Researcher: A tyrosine sits where two helices and a loop of this 71-residue minibinder meet its target, a NUDIX domain-containing protein from Bacillota.

The target is: MISYEQKEKKFNFRVGGILESPDRKKVLIHRLSNFNFWLLPGGRVEMLEDTESAILREIQEELGVTSEIDRLVSITESFFDMKDKTYHELGFNYLLRLPENSQLLKMQGEFAGIEGEKYRYKWIDKELLSQITFKPNYMIPILQNIPQEIVHIIKDERIRKKEDIER

The starting binder is: QSDADAFLEFLLDGDFDEDEDDDDVDVDLDDRLAALEQGMNFSIPSMREKRALMKKYGPKIRAEYERRQAQ

Folding the sequences together gives this model.
Amino acid sequence: MISYEQKEKKFNFRVGGILESPDRKKVLIHRLSNFNFWLLPGGRVEMLEDTESAILREIQEELGVTSEIDRLVSITESFFDMKDKTYHELGFNYLLRLPENSQLLKMQGEFAGIEGEKYRYKWIDKELLSQITFKPNYMIPILQNIPQEIVHIIKDERIRKKEDIER
Amino acid sequence: QSDADAFLEFLLDGDFDEDEDDDDVDVDLDDRLAALEQGMNFSIPSMREKRALMKKYGPKIRAEYERRQAQ
């Protein structure tokens, strides 16, 4: 996992996977069974692992399927303060392809991934993403109309500005 | 139930044995909790990562969960 800390500053690097239904109207979302929010499948990038390899590995580990990269959709730089630390996170989200005959495409309702019954997945109509709690919410419009060109997103939610960079 | 409470409850809901392979997994509880409270960029731990979190932070996770339930 790529993560490091320098005093009260923390950096993390993650990947997310966008899987569409064949008609492109639905997207696969993920939660723990007791969560009240949904997110994209994905995880953290390992040392010396490129991000394409990382997301393909995460999907295989979570869902037991071999997928392929379609394209990089978004790069997100996120900054936020929490307690006595300032967090800096880099995120890549990839559009993926499944084999046309994949059993994953046929799953109905809420179903379990291969890591256990508490790891839940479902296909949701993209138009309904605004009616559920989905994190991060800035990805909702991107998922509803997946761009052809990479979107670079900077989310700086730090409370203090330039004159106070340590908390 | 807050998102942080649900996450701590998930971590504590363990019937796993302590596996030797989990020692190589690098995990940080405070990072996961911070991401949840911010509502952004959270990633759900794999089962291997869950076991590593409990091995490294078990007493802290229990104490934090009990503190939150007392509120």

Modeller: The structures and effects are all computed predictions, assessed at the interface rather than measured. Each variant is compared with the baseline, the best design so far.

Researcher: What does Phe10Met + Asp26Ala do to the binder?

Modeller: Predicted binding is sharply reduced. Phe10, in helix 1, lies against target Leu32, Lys118 and that tyrosine, Tyr119, while loop residue Asp26 touches target Met1. The variant has no reliable pose. Losing the broad aromatic face may matter, but either change could be responsible.

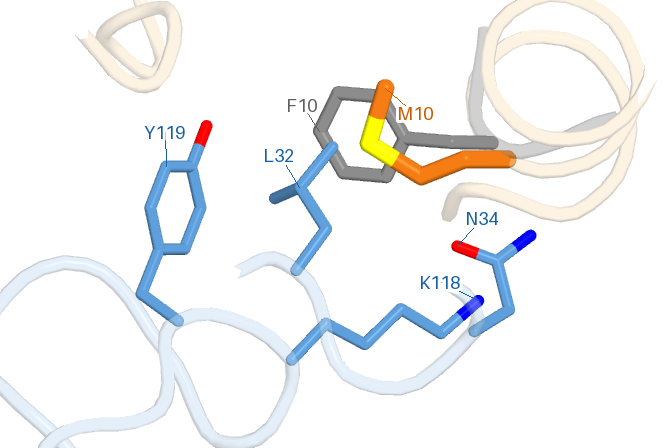
Phe10Met laid onto the earlier pose, with the old side chain gray, the new one orange, and target Leu32, Asn34, Lys118 and Tyr119 blue. In every panel, a dashed line is a polar contact in that particular model; the discussion ignores those that don't recur across predictions.

Researcher: And Ala34Lys + Gln38Val, in helix 2?

Modeller: Computed binding goes down. Ala34 nestles against target Met82 and Tyr87, and Gln38 against target Phe80 and Met82. The new contacts are uncertain; lysine may crowd this patch, and valine generally suits helices less well.

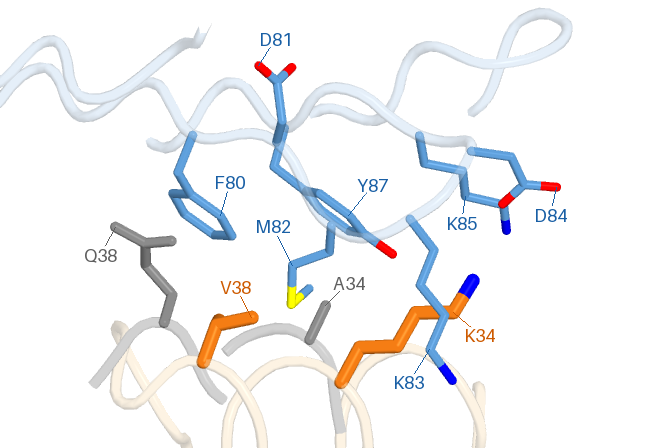
Ala34Lys + Gln38Val beside target Phe80, Met82 and Tyr87.

Researcher: What about Asp30Met?

Modeller: It is predicted to diminish binding. Asp30, in helix 2, only grazes target Lys85 and Tyr87, and methionine cannot be placed reliably. The negative charge may help near that lysine even without close contact.

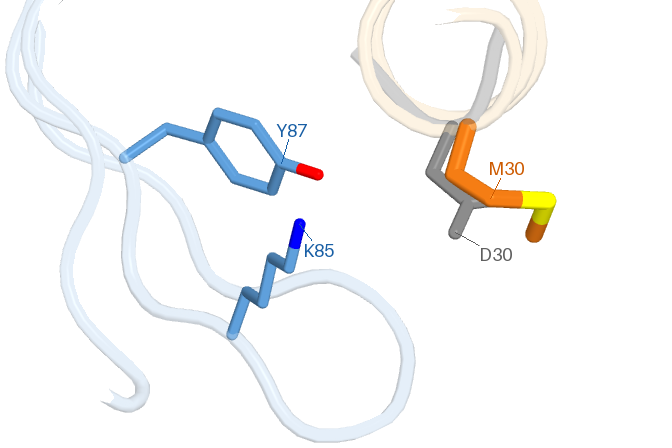
Asp30Met near target Lys85 and Tyr87.

Researcher: How does Pro45Val + Ser46Arg fare?

Modeller: Computed binding falls steeply. The backbone of Pro45 hydrogen-bonds to target Tyr119, while Ser46 brushes target Glu115 and Tyr119. No dependable pose emerges. Removing proline's rigidity or adding arginine's bulk could disturb this binder loop.

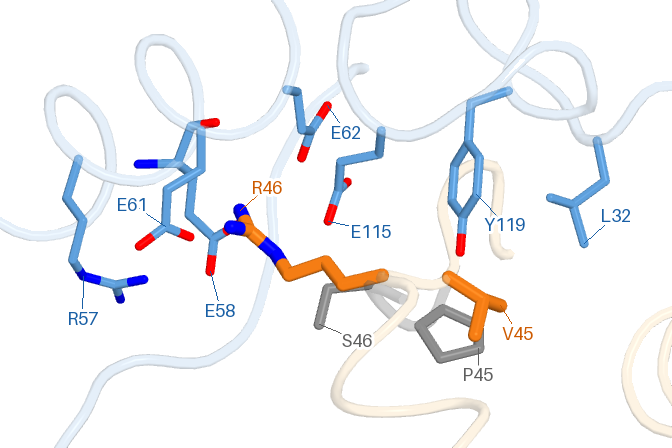
Pro45Val + Ser46Arg laid onto the earlier pose, near target Leu32, Glu115 and Tyr119.

Researcher: And Ser43Trp + Met47Glu?

Modeller: Predicted binding is improved, making this the baseline. In the loop, serine hardly reaches the target, whereas tryptophan lies against target Arg14 and Arg44, plausibly because aromatic rings pair well with arginine. In helix 3, Glu47 still touches target Glu115 and Tyr119, trading backbone hydrogen bonds to both for a side-chain bond to Tyr119. The pose shifts and loses salt bridges to target Lys118 and Lys135. Neither change can take sole credit.

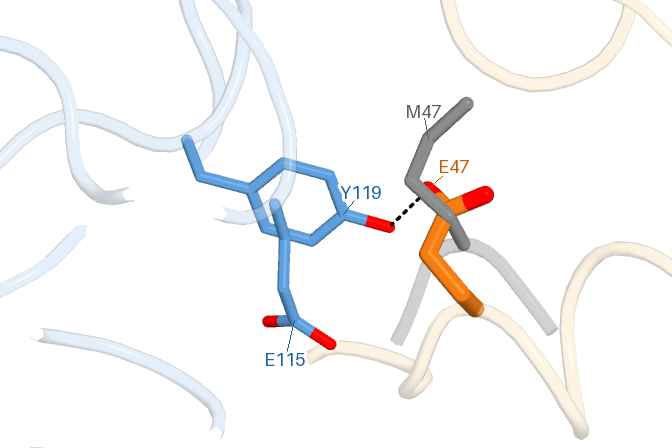
Met47Glu beside target Glu115 and Tyr119.

Researcher: What happens with Glu47Asp?

Modeller: Predicted binding is essentially unchanged, so Glu47 stays. The shorter aspartate gives up the packing and the bond to target Tyr119, but its backbone bonds to target Glu115, which may compensate.

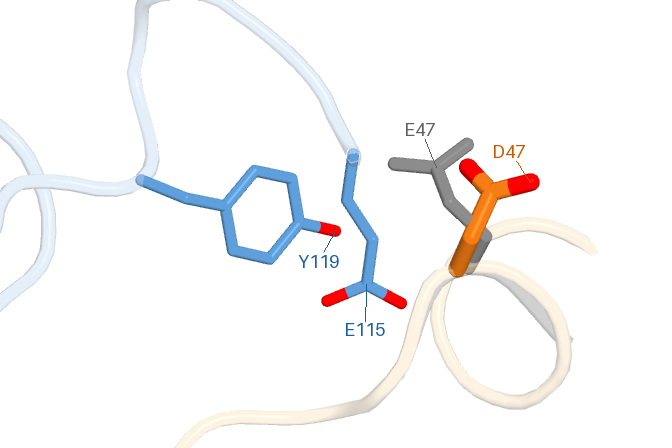
Glu47Asp with target Glu115 and Tyr119.

Researcher: And Val25Met + Asp31Met?

Modeller: This pair is predicted to diminish binding greatly. Loop residue Val25 touches target Met1. Asp31, in helix 2, forms a salt bridge with target Lys85 and a hydrogen bond with target Tyr87. The new pose is uncertain, but methionine cannot replace those polar links.

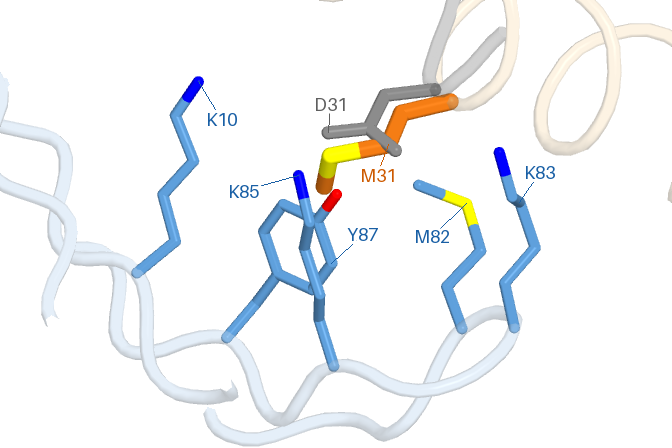
Asp31Met laid onto the earlier pose, near target Lys10, Lys85 and Tyr87.

Researcher: What about Asp3His + Phe7Met, in helix 1?

Modeller: Computed binding drops a long way. Asp3 hydrogen-bonds to both backbone and side chain of target Asn36, and Phe7 rests on target Leu32 and Phe35. Either fit may be disrupted, though there is no trustworthy pose to show which.

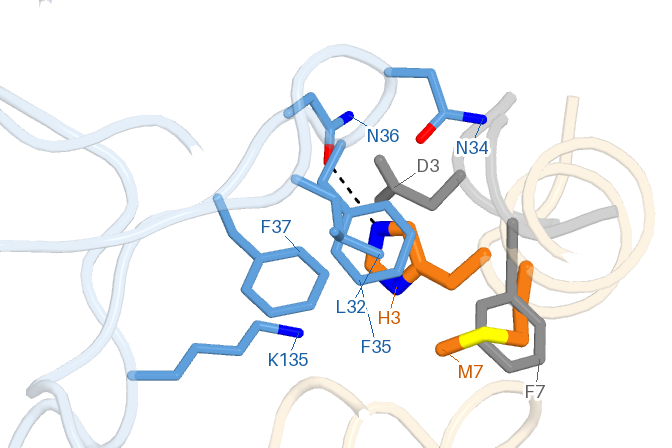
Asp3His + Phe7Met near target Leu32, Phe35, Asn36 and Phe37.

Researcher: And Ala35Leu + Pro45Ser?

Modeller: Predicted binding is greatly reduced. Ala35, in helix 2, sits against target Met82, while Pro45 now only skims target Leu32 and Tyr119. The variant's placement is unclear; leucine may be too large, or serine may loosen the loop.

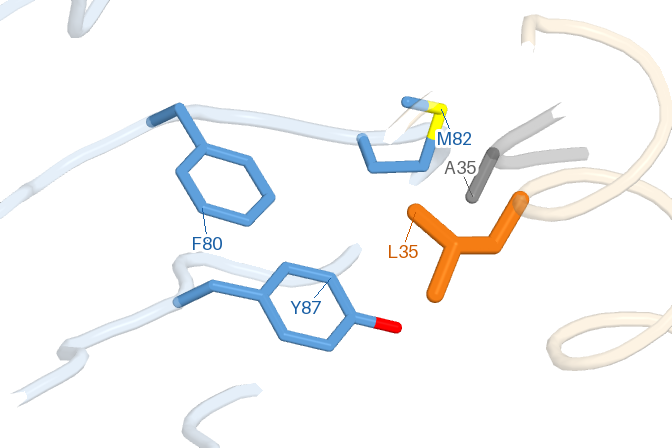
Ala35Leu beside target Phe80, Met82 and Tyr87.

Researcher: What does Gln38Glu + Glu47Gln do?

Modeller: Computed binding goes up, and both changes join the baseline. Binder position 38 stays at the fringe, near target Met82 and Lys83. Gln47 keeps its packing, regains backbone bonds to target Glu115 and Tyr119, and also bonds to the backbone of Glu115. Binder Pro45 recovers its bond to Tyr119. An amide can donate hydrogen bonds where glutamate cannot, a plausible reason, although the two changes are not separated.

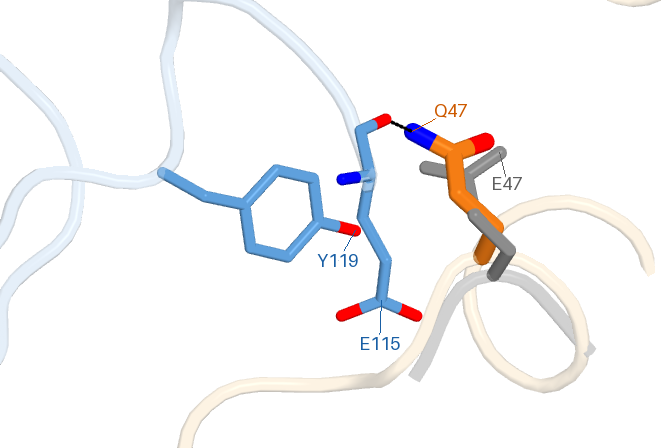
Glu47Gln beside target Glu115 and Tyr119.

Researcher: And Asp3Arg + Phe7Tyr?

Modeller: Predicted binding falls sharply. No pose is dependable, but arginine cannot accept hydrogen bonds from target Asn36 as aspartate can, and tyrosine adds a polar hydroxyl where Phe7 meets target Leu32 and Phe35. Either could be costly.

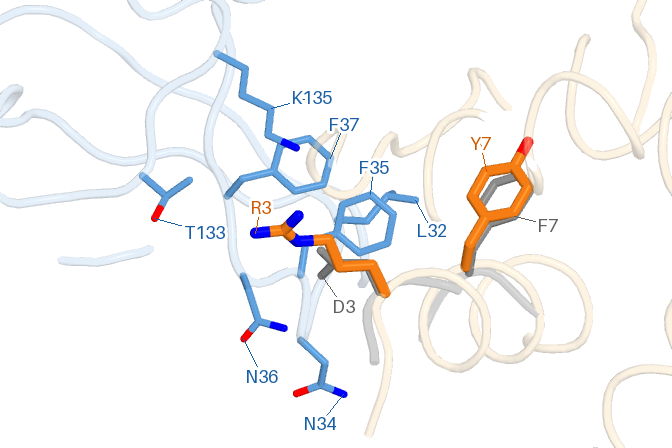
Asp3Arg + Phe7Tyr laid onto the earlier pose, near target Leu32, Phe35, Asn36 and Lys135.

Researcher: How about Ile44Pro + Tyr57Trp?

Modeller: Computed binding goes far down. Loop residue Ile44 fits among target His30, Arg31, Leu32, Leu39 and Tyr119, whereas proline reaches only the leucines. Binder position 57, in helix 3, makes no lasting contact either way, so the poorly filled pocket is the likelier cause.

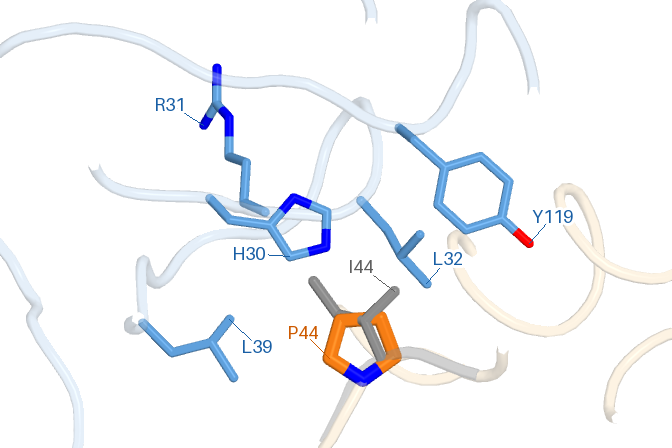
Ile44Pro among target His30, Arg31, Leu32, Leu39 and Tyr119.

Researcher: And Glu38Arg + Phe42Leu?

Modeller: Predicted binding is reduced. Arg38 gains a hydrogen bond to the backbone of target Asp81. However, loop residue Phe42 spans target Phe35 and Phe37, and leucine keeps only Phe37. Lost aromatic packing may outweigh the new bond, though contacts also shift elsewhere.

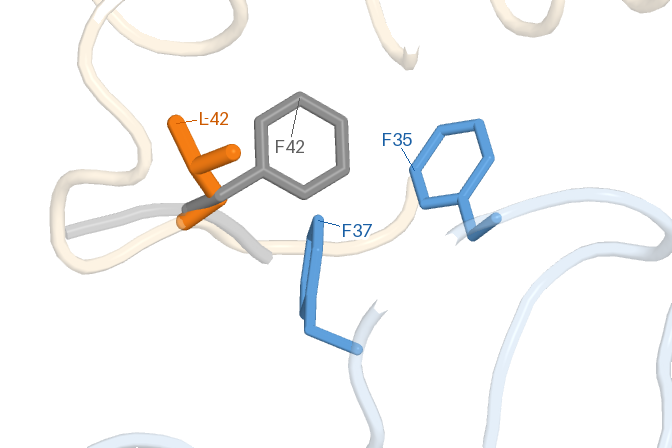
Phe42Leu beside target Phe35 and Phe37.

Researcher: What about Asp13Pro?

Modeller: It is predicted to diminish binding severely. Loop residue Asp13 rests against target Lys118, and proline loses that contact. It also removes a complementary charge and restricts the backbone, which may explain the size of the effect.

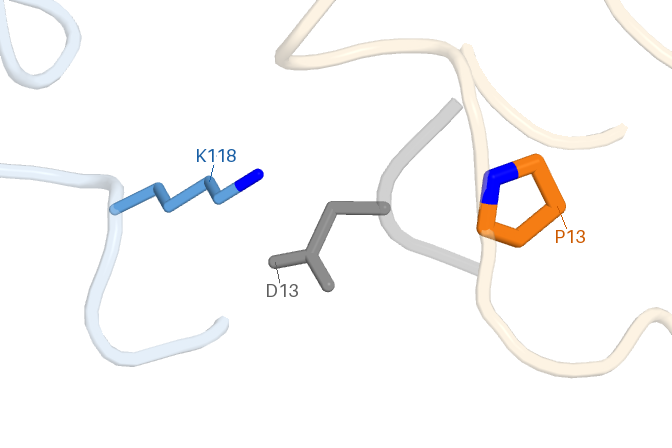
Asp13Pro near target Lys118.

Researcher: And Asp13Lys + Met40Leu?

Modeller: Computed binding drops steeply. The variant cannot be positioned with confidence. Lys13 might repel target Lys118, and branched leucine might fit poorly where the binder's flexible Met40 reaches from its loop to target Phe80 and Met82.

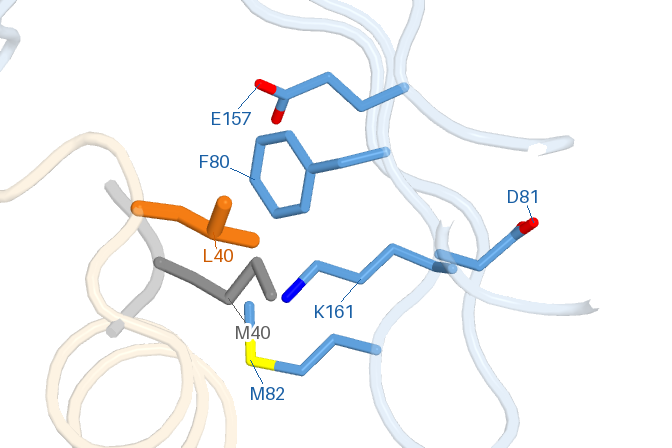
Met40Leu near target Phe80, Asp81 and Met82.

Researcher: What does Arg32Asn do?

Modeller: It is predicted to boost binding and is carried forward. Arg32, in helix 2, holds a positive charge close to target Arg44. Neutral asparagine makes no persistent contact, so the benefit probably comes from relieving repulsion. Binder Trp43 also gains a hydrogen bond to target Glu89.

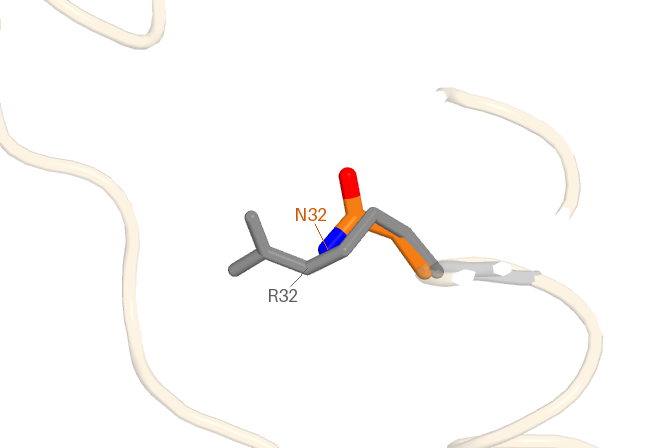
Arg32Asn, with no target residue near enough to draw.

Researcher: And Met40Ser + Gln47Asp?

Modeller: Predicted binding is much reduced. Serine loses methionine's hold on target Phe80 and Met82, only brushing other residues. Asp47 retains just a backbone bond to target Glu115, losing the packing and other bonds of glutamine. Both losses may contribute.

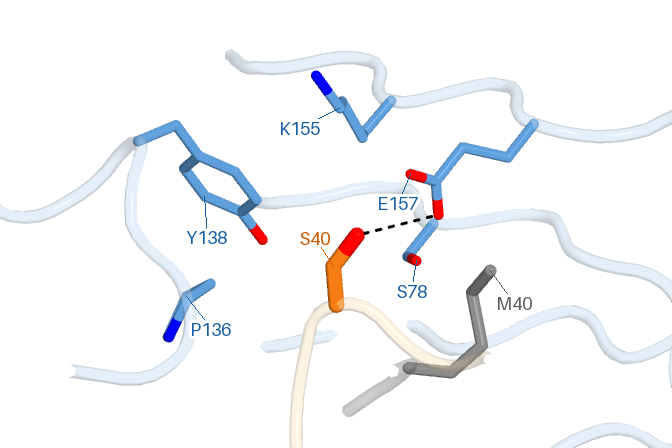
Met40Ser, with the old binder laid onto the new pose, near target Ser78, Pro136 and Tyr138.

Researcher: How does Leu36Ala fare?

Modeller: Computed binding goes down. Leu36, in helix 2, covers target Phe35 and Phe37, while alanine reaches only Phe35. The bond from binder Trp43 to target Glu89 also disappears, as does the contact of binder Met40 with target Met82, suggesting that leucine helps seat the neighbouring loop.

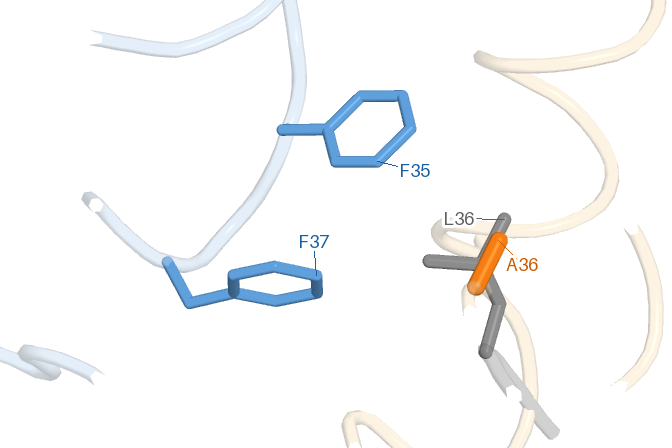
Leu36Ala beside target Phe35 and Phe37.

Researcher: Which design comes out best overall?

Modeller: The one carrying Arg32Asn + Gln38Glu + Ser43Trp + Met47Gln. Its predicted binding is greatly improved over the start, and its interface is modelled with confidence.

Its sequence is: QSDADAFLEFLLDGDFDEDEDDDDVDVDLDDNLAALEEGMNFWIPSQREKRALMKKYGPKIRAEYERRQAQ

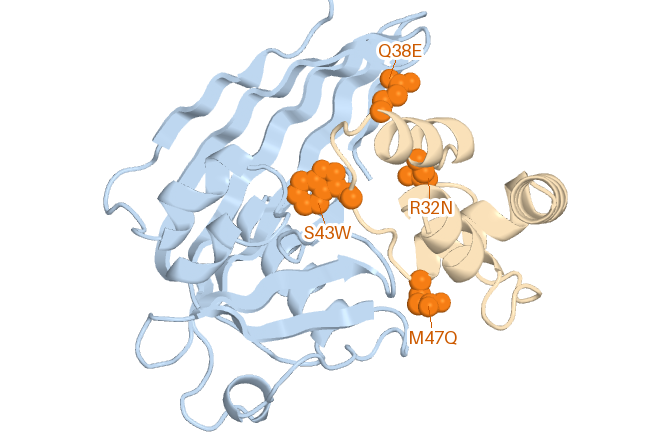
The whole final complex, with the target pale blue, the binder pale orange and side chains that differ from the start as orange spheres.

Researcher: So what does this target want from a binder?

Modeller: The predictions favor hydrophobic coverage: binder Leu36 and Phe42 on target Phe35 and Phe37, binder Phe7, Phe10 and Ile44 around target Leu32, and binder Met40 with small alanines at 34 and 35 against target Met82. They also favor tryptophan at 43, by target Arg14 and Glu89, and glutamine at 47, bonding to target Glu115 and Tyr119. Binder aspartates at 3, 13 and 31 suit target Asn36, Lys118 and Lys10 respectively.

Much of that rests on paired changes. The single changes argue most directly for avoiding a positive charge at binder position 32, near target Arg44, and against trimming Leu36 to alanine, putting proline at 13 or swapping Asp30 for methionine.